This site asks an antibody to grip exposed loops, where aromatic rings lie beside polar backbone groups, along with a helical patch that mixes charged and oily side chains. Covering nonpolar surface can pay, but polar groups stripped of water need new partners. The target is a bifunctional adenosylcobinamide kinase/adenosylcobinamide-phosphate guanylyltransferase from an unclassified Lysinibacillus. However plausible they look, all structures and binding effects here are computed, not measured.

Target sequence: MHVFIGGAYNGKTAYVTQLLEEQEVAVMNGVIPEVAPACDALIIKNLEHWLIKQNLEEDEVIVKNILTNLKILEEGCQLYIIVTDMGRGVVPMEKQTRLLRDTCGRLYQALFAEAKQVDRIWYGIAERIK

Starting antibody Fv: VH: QVQLQHSGGGLEQPGGSLRISCAASGFDVLLENMSWVRQAPGKGLQWVSTIIDLSGTTHYADSVRGRFTVSRDTSKNMVYLQMNSLRVEDTALYYCVKMNEEDAFWGQGTLVTVSS VL: DIQMTQSPATLSVSPGETVTLSCRASQSINNFVAWYRHKAGQAPMILVSGLVGRISGAPARFSGSGYGTEFTLTITSLQSEDFAVYYCLQQYSDRHTFGQGTKVEVK

Predicted starting complex, target first:
Amino acid sequence: MHVFIGGAYNGKTAYVTQLLEEQEVAVMNGVIPEVAPACDALIIKNLEHWLIKQNLEEDEVIVKNILTNLKILEEGCQLYIIVTDMGRGVVPMEKQTRLLRDTCGRLYQALFAEAKQVDRIWYGIAERIK
Amino acid sequence: QVQLQHSGGGLEQPGGSLRISCAASGFDVLLENMSWVRQAPGKGLQWVSTIIDLSGTTHYADSVRGRFTVSRDTSKNMVYLQMNSLRVEDTALYYCVKMNEEDAFWGQGTLVTVSS
Amino acid sequence: DIQMTQSPATLSVSPGETVTLSCRASQSINNFVAWYRHKAGQAPMILVSGLVGRISGAPARFSGSGYGTEFTLTITSLQSEDFAVYYCLQQYSDRHTFGQGTKVEVK
């Protein structure tokens, strides 16, 4: 799987979409499907939108379950993961958002360990970091 | 169907305070970048502030920094703009906007008038 | 802040014409530009962005181009609903800025 990370308003989705414009692509927004759709490539974006709906006090279990599901999906298609860098800028004041930031940190470390490639998107420009 | 319902506009004196509100339906304000944009009489559009999805990071135009505060109540699906130390030049139609780098949806706006 | 300067200020044209509106940024904003149409009495409508091109639901007659500091919006075969004020917006910095607007009016 390939992971793309960057801040808000950094053009992550547009970059990945353009990269794959010659392929049959399925896009999942804030949803982790149980089975791979019929496609050449699967984009999963806004994992944080799915994650905020979970019980973040059990983040180790959640992260493990996410990785297990992603490995299953990867067997059926090329997998592209787009995530937002939650650690940049001013620390959020909201407790729920702070818990999300911590859980995302754990998830991103695990994603980076599993990913074949990791790119940082900075204002529409990609930088390979793995 | 996305809807943005404004409330809280009105008349205030210079130096006063006012809070304007935006009730969202058809989407979750926690999951979207929410902005305030204003238009003074006879003038163009001016971006005022943004609250970033999930993180809740806030950004402000220089003309309002330190006087205005954008916030949200995700349990009520509301966005607020607290306007303190109001000036005559803050007189405008204020739009609540679901705004990101790929699309935007605008409310109809609420009028704020600042005069003696 | 990044200044966005639009030209011309006003454009008098007939329906069916092709027009080109310009927007200049005071520094490079890469392709982080968006274009809006604002008709009196209505909320502004986003038309194109430098990141994705024409926005879903925007008429096919609108196209945008540019990278860095110079940007254009082209309207082919101008329709009656296109007589309005047009704004460019930069979203490169955390403090967004609109251009001052271009009024497109019937000749």

Numbering is sequential along each chain. Residues marked heavy or light belong to the antibody.

## Variant 1

Light Gln91 and His96 both rest against target Tyr9. Is it neutral for binding to put methionine in place of Gln91 and valine in place of His96?

Prediction: No, it is detrimental. No reliable pose emerges, and either change could be responsible.

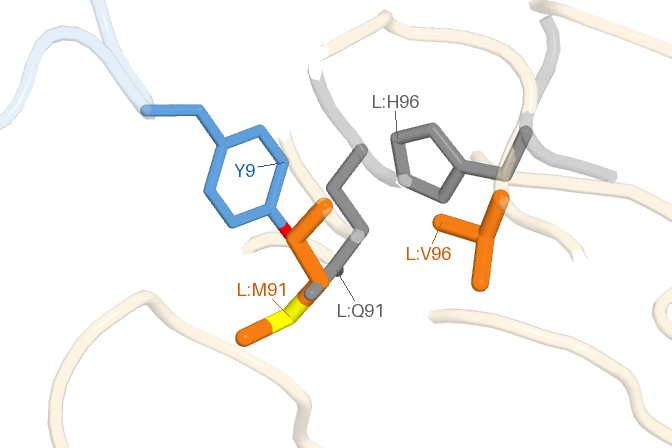
Light Met91 and Val96 near target Tyr9, with old side chains gray, new ones orange and target residues blue. In every panel, a dashed line is a polar contact in that particular model; only those that persist from model to model count as bonds in the text.

## Variant 2

Heavy Asp53 grazes target His49, and light His96 meets target Tyr9. Do alanine in place of Asp53 and phenylalanine in place of His96 strengthen binding?

Prediction: No, it appears weaker. The docking is uncertain, so neither change can be singled out.

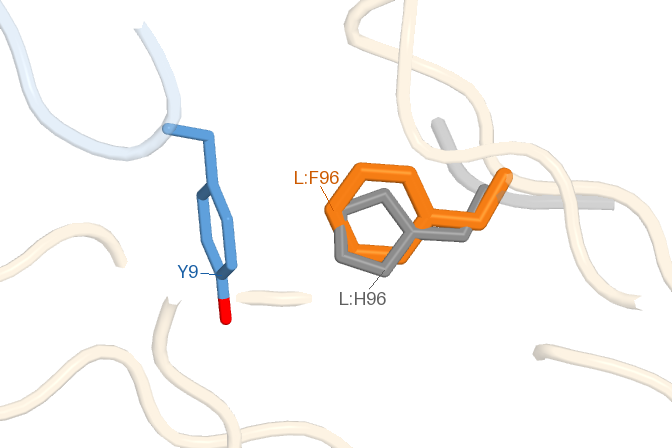
Phenylalanine in place of light His96, beside target Tyr9.

## Variant 3

Light Phe32 covers target Tyr9, Asn10, Gly11 and Tyr123. Would alanine in place of Phe32 leave binding unaffected?

Prediction: Yes, essentially unaffected. Alanine makes no steady contact, but heavy Asn33 gains a hydrogen bond to target Tyr9, perhaps compensating. The starting design stays.

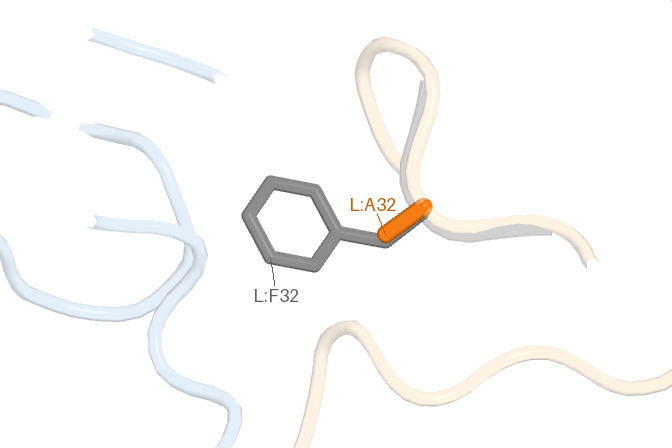
Alanine in place of light Phe32, with the old binder overlaid on the new pose and no target residue close enough to draw.

## Variant 4

Heavy Leu54 nestles against target Glu48, Met86 and Leu100, while light Asn30 hydrogen-bonds to the target's Tyr123 backbone. Do phenylalanine in place of Leu54 and serine in place of Asn30 weaken binding?

Prediction: Yes, they do. No dependable pose forms. The ring may be too bulky, or serine too short to keep the bond.

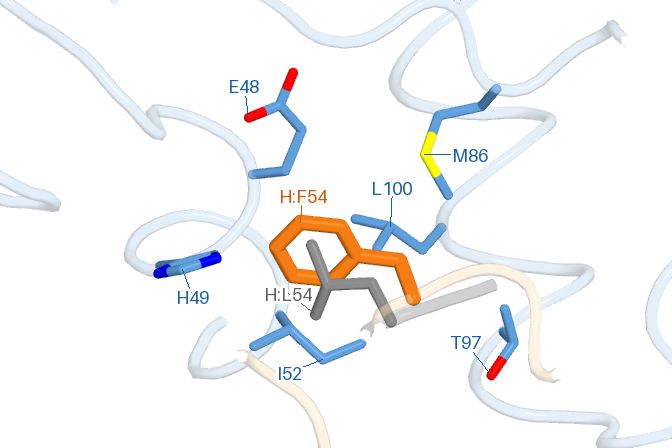
Phenylalanine in place of heavy Leu54, overlaid on the earlier pose near target Glu48, Met86 and Leu100.

## Variant 5

Heavy Leu54 contacts the same patch, and light Tyr92 lies against target Tyr123. Do isoleucine in place of Leu54 and phenylalanine in place of Tyr92 raise, lower or preserve binding?

Prediction: They raise it greatly, and both carry forward. Ile54 exchanges target Met86 for His49. Phe92 contacts target Trp122 and Tyr123, and forms a backbone hydrogen bond with the latter. Target Tyr9 gains heavy Ile52 as a neighbor and loses light Phe32. Shedding the hydroxyl may seat the ring better, though the changes share the credit.

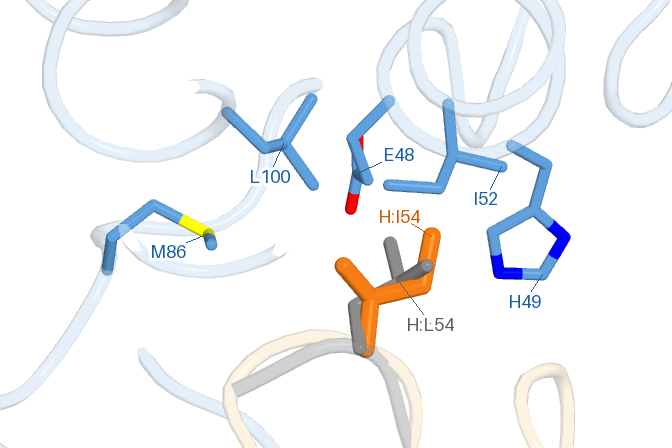
Isoleucine in place of heavy Leu54, near target Glu48, His49 and Leu100.

## Variant 6

In the best design so far, heavy Ser55 touches target Met86, and light Phe92 spans target Trp122 and Tyr123. Is leucine in place of both Ser55 and Phe92 neutral?

Prediction: No, it is highly detrimental. Leu55 adds target Thr84, and heavy Glu102 gains a salt bridge to target Lys45. Leu92, however, loses Trp122 and the backbone bond, which may outweigh those additions.

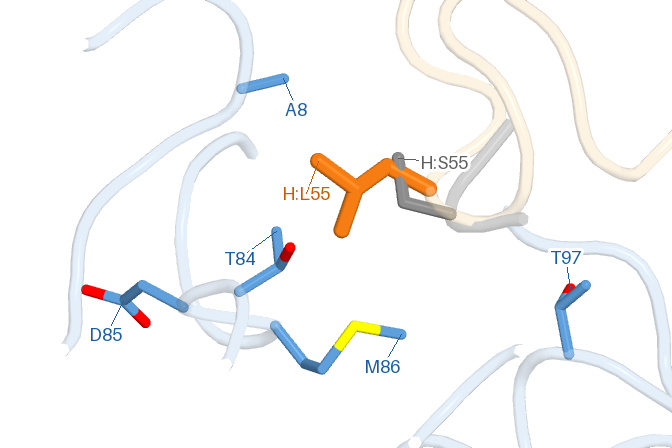
Leucine in place of heavy Ser55, near target Thr84 and Met86.

## Variant 7

Heavy Thr58 brushes target Val90 and Val91, while light Phe92 holds the target's aromatic pair. Do aspartate in place of Thr58 and tryptophan in place of Phe92 strengthen binding?

Prediction: No, it appears far weaker. The pose is unresolved. A charge beside valines or an oversized ring could be the cause.

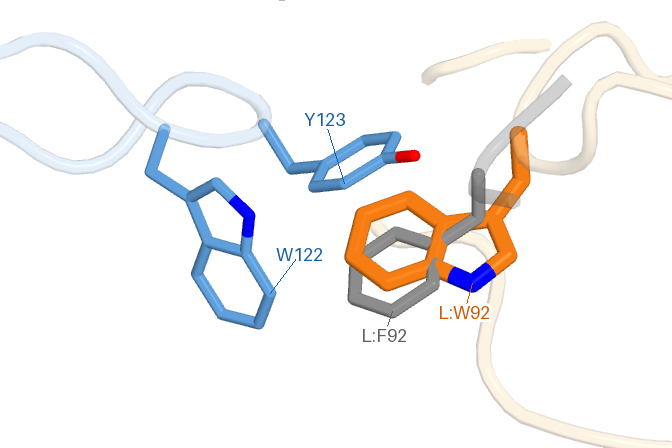
Tryptophan in place of light Phe92, with target Trp122 and Tyr123.

## Variant 8

Heavy Ile54 meets target Glu48, His49 and Leu100, and light His96 meets target Tyr9. Would leucine in place of Ile54 and phenylalanine in place of His96 leave binding unaffected?

Prediction: No, binding would rise, and both carry forward. The restored leucine adds target Ile52 and Met86, Phe96 keeps the Tyr9 contact, and heavy Asp53 now hydrogen-bonds to target His49. Fuller nonpolar packing may explain the gain. Variant 2 also contains Phe96, so its setback may reflect losing Asp53 or having Tyr92.

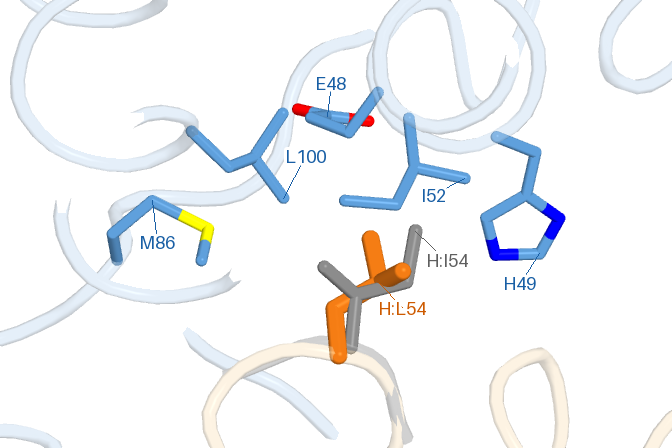
Leucine in place of heavy Ile54, among target Glu48, His49, Ile52, Met86 and Leu100.

## Variant 9

Heavy Thr50 skims target Tyr9, and light Leu51 skims target Gly11 and Ala14. Do proline in place of Thr50 and glutamine in place of Leu51 weaken the best design so far?

Prediction: Yes, its binding is much weaker. No convincing pose appears. Proline may distort the backbone, or glutamine may lack a polar partner.

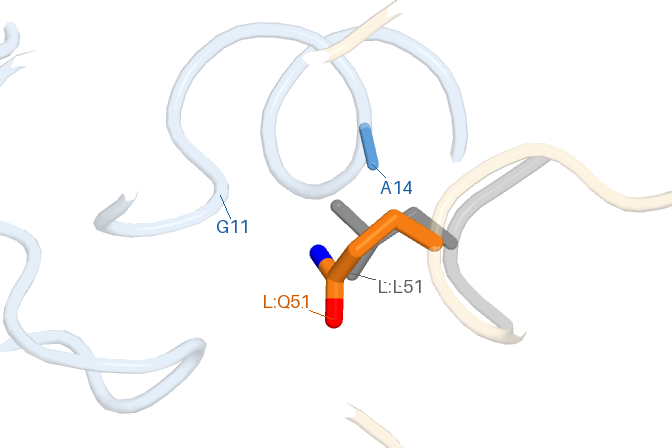
Glutamine in place of light Leu51, near target Gly11 and Ala14.

## Variant 10

Heavy Ser55 lightly touches target Met86 and Thr97, and light Asn30 bonds to the target's Tyr123 backbone. What do isoleucine in place of Ser55 and aspartate in place of Asn30 do to binding?

Prediction: They lower it sharply, leaving the pose uncertain. Isoleucine may crowd the site, and aspartate cannot donate a hydrogen bond as asparagine can.

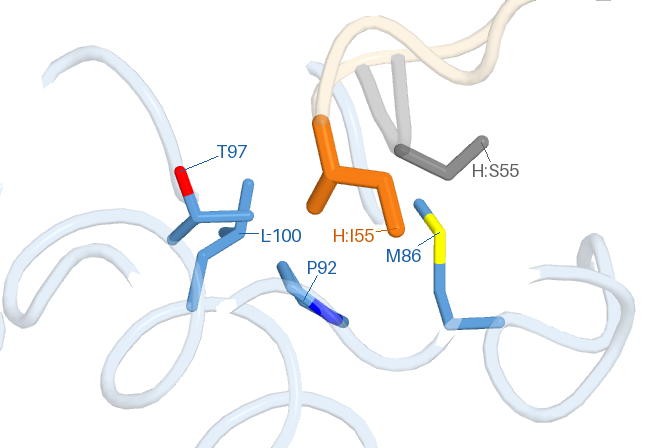
Isoleucine in place of heavy Ser55, near target Met86 and Thr97.

## Variant 11

Heavy Ser55 borders target Met86, and light Phe96 rests on target Tyr9. Are histidine in place of Ser55 and arginine in place of Phe96 neutral?

Prediction: No, they are very detrimental. Without a trustworthy pose, added bulk at heavy 55 and a buried charge at light 96 both remain possible causes.

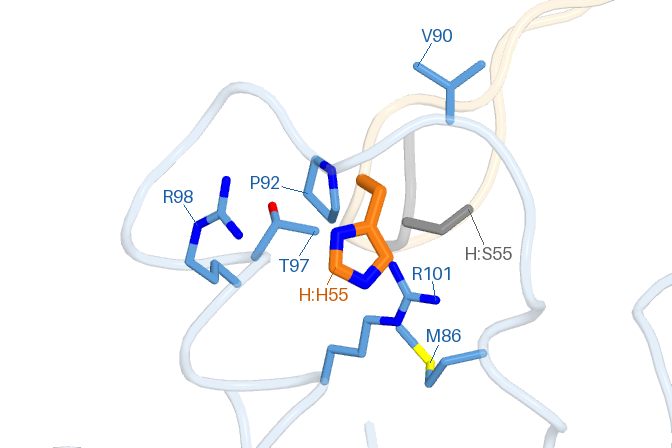
Histidine in place of heavy Ser55, overlaid on the earlier pose near target Met86 and Thr97.

## Variant 12

Heavy Leu31 leans on target His49, and light Phe96 on target Tyr9. Do histidine in place of Leu31 and tyrosine in place of Phe96 strengthen binding?

Prediction: No, it appears much weaker. The model finds no firm placement. Both changes make nonpolar contacts more polar, which may be costly.

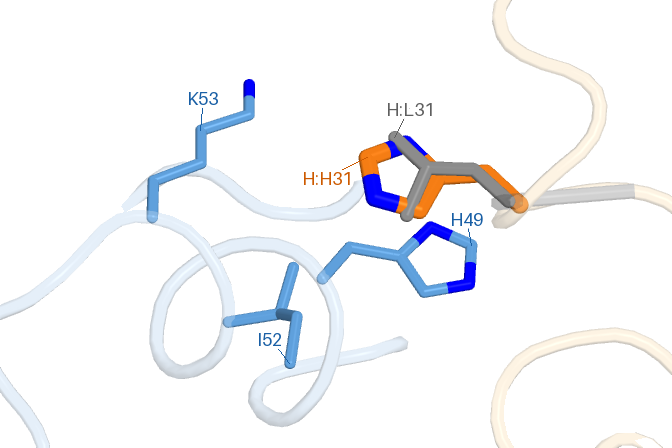
Histidine in place of heavy Leu31, overlaid on the earlier pose near target His49, Ile52 and Lys53.

## Variant 13

Heavy Glu101 touches target Tyr9 and hydrogen-bonds to the backbone of target Tyr9, Asn10 and Gly11. Would leucine in place of Glu101 leave binding unaffected?

Prediction: No, binding would rise, and the change is kept. Leucine gives up those bonds but retains the Tyr9 contact, while light Leu51 settles against target Ala14. The bonds may not have repaid the cost of removing water from a carboxylate.

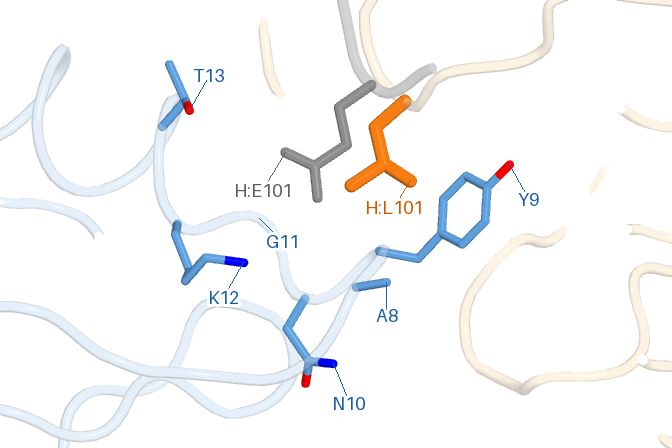
Leucine in place of heavy Glu101, beside target Tyr9, Asn10 and Gly11.

## Variant 14

In the best design so far, light Phe96 still meets target Tyr9. Does methionine in place of Phe96 weaken binding?

Prediction: Yes, greatly, and no reliable pose remains. Both side chains are nonpolar, so this lone change suggests that a flat, rigid ring matters.

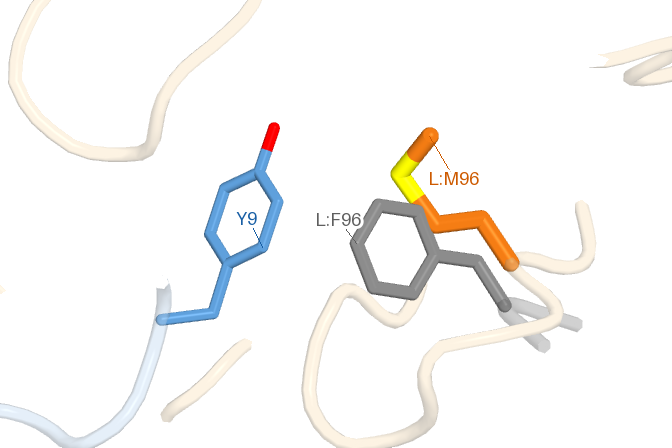
Methionine in place of light Phe96, beside target Tyr9.

## Variant 15

Light Phe92 engages target Trp122 and Tyr123, and light Ser93 grazes that tyrosine. Do tyrosine in place of Phe92 and leucine in place of Ser93 raise, lower or preserve binding?

Prediction: They lower it greatly. Leu93 takes over the Trp122 contact and backbone bond, leaving Tyr92 only Tyr123. Heavy Ile52 loses target Ala8 and Tyr9, and heavy Asp53 loses its bond to target His49. Despite new hydrogen bonds elsewhere, the shifted fit seems poorer.

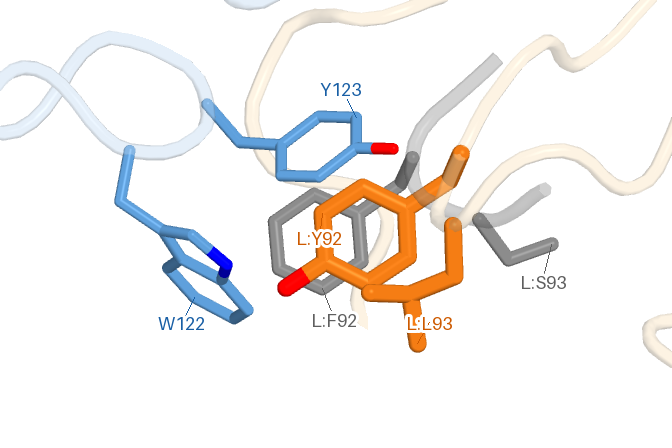
Light Tyr92 and Leu93 in place of Phe92 and Ser93, with target Trp122 and Tyr123.

## Variant 16

Heavy Asn33 sits against target Tyr9. Is proline in place of Asn33 neutral?

Prediction: No, it is severely detrimental. No clear pose emerges. Proline removes a backbone hydrogen-bond donor and may reshape the surface that receives Tyr9.

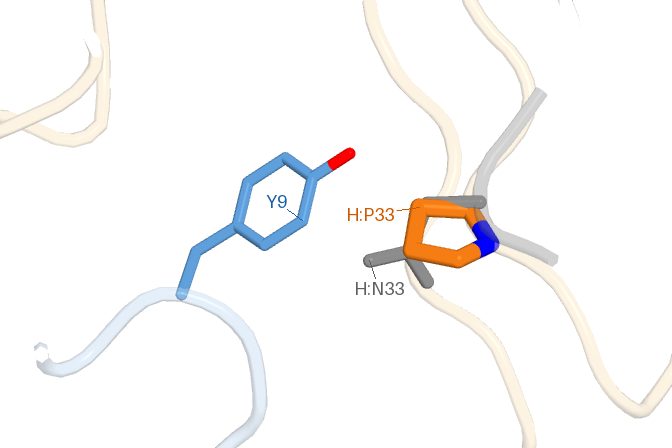
Proline in place of heavy Asn33, near target Tyr9.

## Variant 17

Heavy Leu101 contacts target Tyr9, and light Ser93 brushes target Tyr123. Do aspartate in place of Leu101 and leucine in place of Ser93 strengthen binding?

Prediction: No, it appears weaker. Asp101 keeps Tyr9 and bonds to the target's Gly11 backbone, while Leu93 engages target Trp122 and Tyr123. The first heavy-chain loop gains contacts, but heavy Asp53 loses its bond to target His49, and heavy Leu54 loses target His49 and Ile52. Either the returning charge or a shift caused by Leu93 could be responsible.

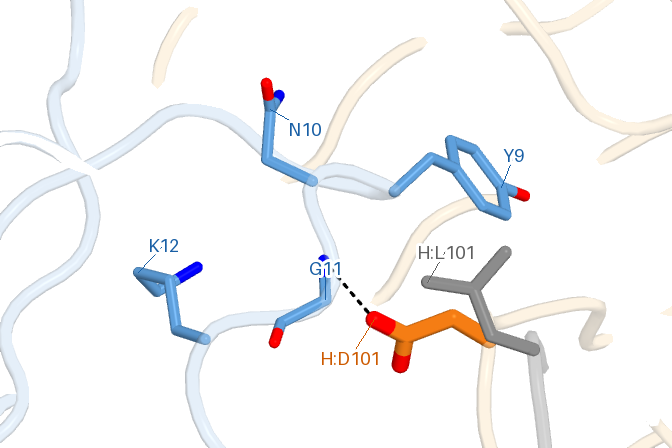
Aspartate in place of heavy Leu101, beside target Tyr9, Asn10 and Gly11.

## What this target wants

Variant 13 is the best overall, with light Phe92, light Phe96 and heavy Leu101 as its net changes. It is predicted to bind far better than the start, with moderate confidence in the interface.

Final sequence: VH: QVQLQHSGGGLEQPGGSLRISCAASGFDVLLENMSWVRQAPGKGLQWVSTIIDLSGTTHYADSVRGRFTVSRDTSKNMVYLQMNSLRVEDTALYYCVKMNLEDAFWGQGTLVTVSS VL: DIQMTQSPATLSVSPGETVTLSCRASQSINNFVAWYRHKAGQAPMILVSGLVGRISGAPARFSGSGYGTEFTLTITSLQSEDFAVYYCLQQFSDRFTFGQGTKVEVK

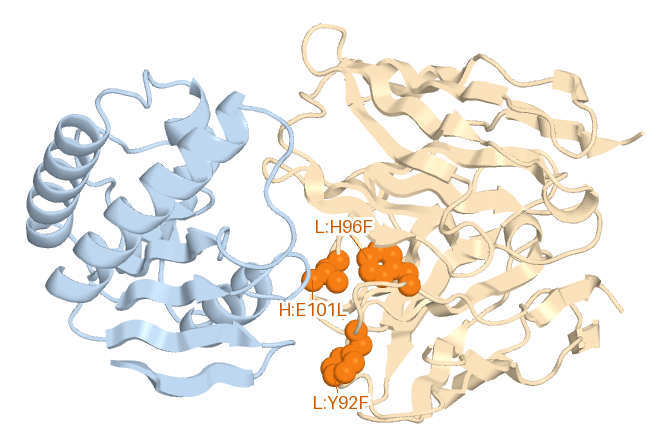
The whole final complex, with the target pale blue, the binder pale orange and side chains that differ from the start as orange spheres.

The predictions favor a largely nonpolar surround for target Tyr9, formed by light Phe96, heavy Leu101 and heavy Ile52, with heavy Asn33 alongside and a backbone hydrogen bond from heavy Met99. At target Trp122 and Tyr123, they favor phenylalanine at light 92, with light Asn30 bonding to the backbone. At the helical patch, they favor leucines at heavy 31 and 54, with heavy Asp53 bonding to target His49. Light Phe32 appears dispensable, at least in the starting design.

Single changes argue against methionine at light 96, proline at heavy 33 and glutamate at heavy 101. With less certainty, because they come from paired changes, the predictions also disfavor enlarging heavy Ser55 or light Ser93, replacing light Asn30, and adding a hydroxyl to either ring at light 92 or 96.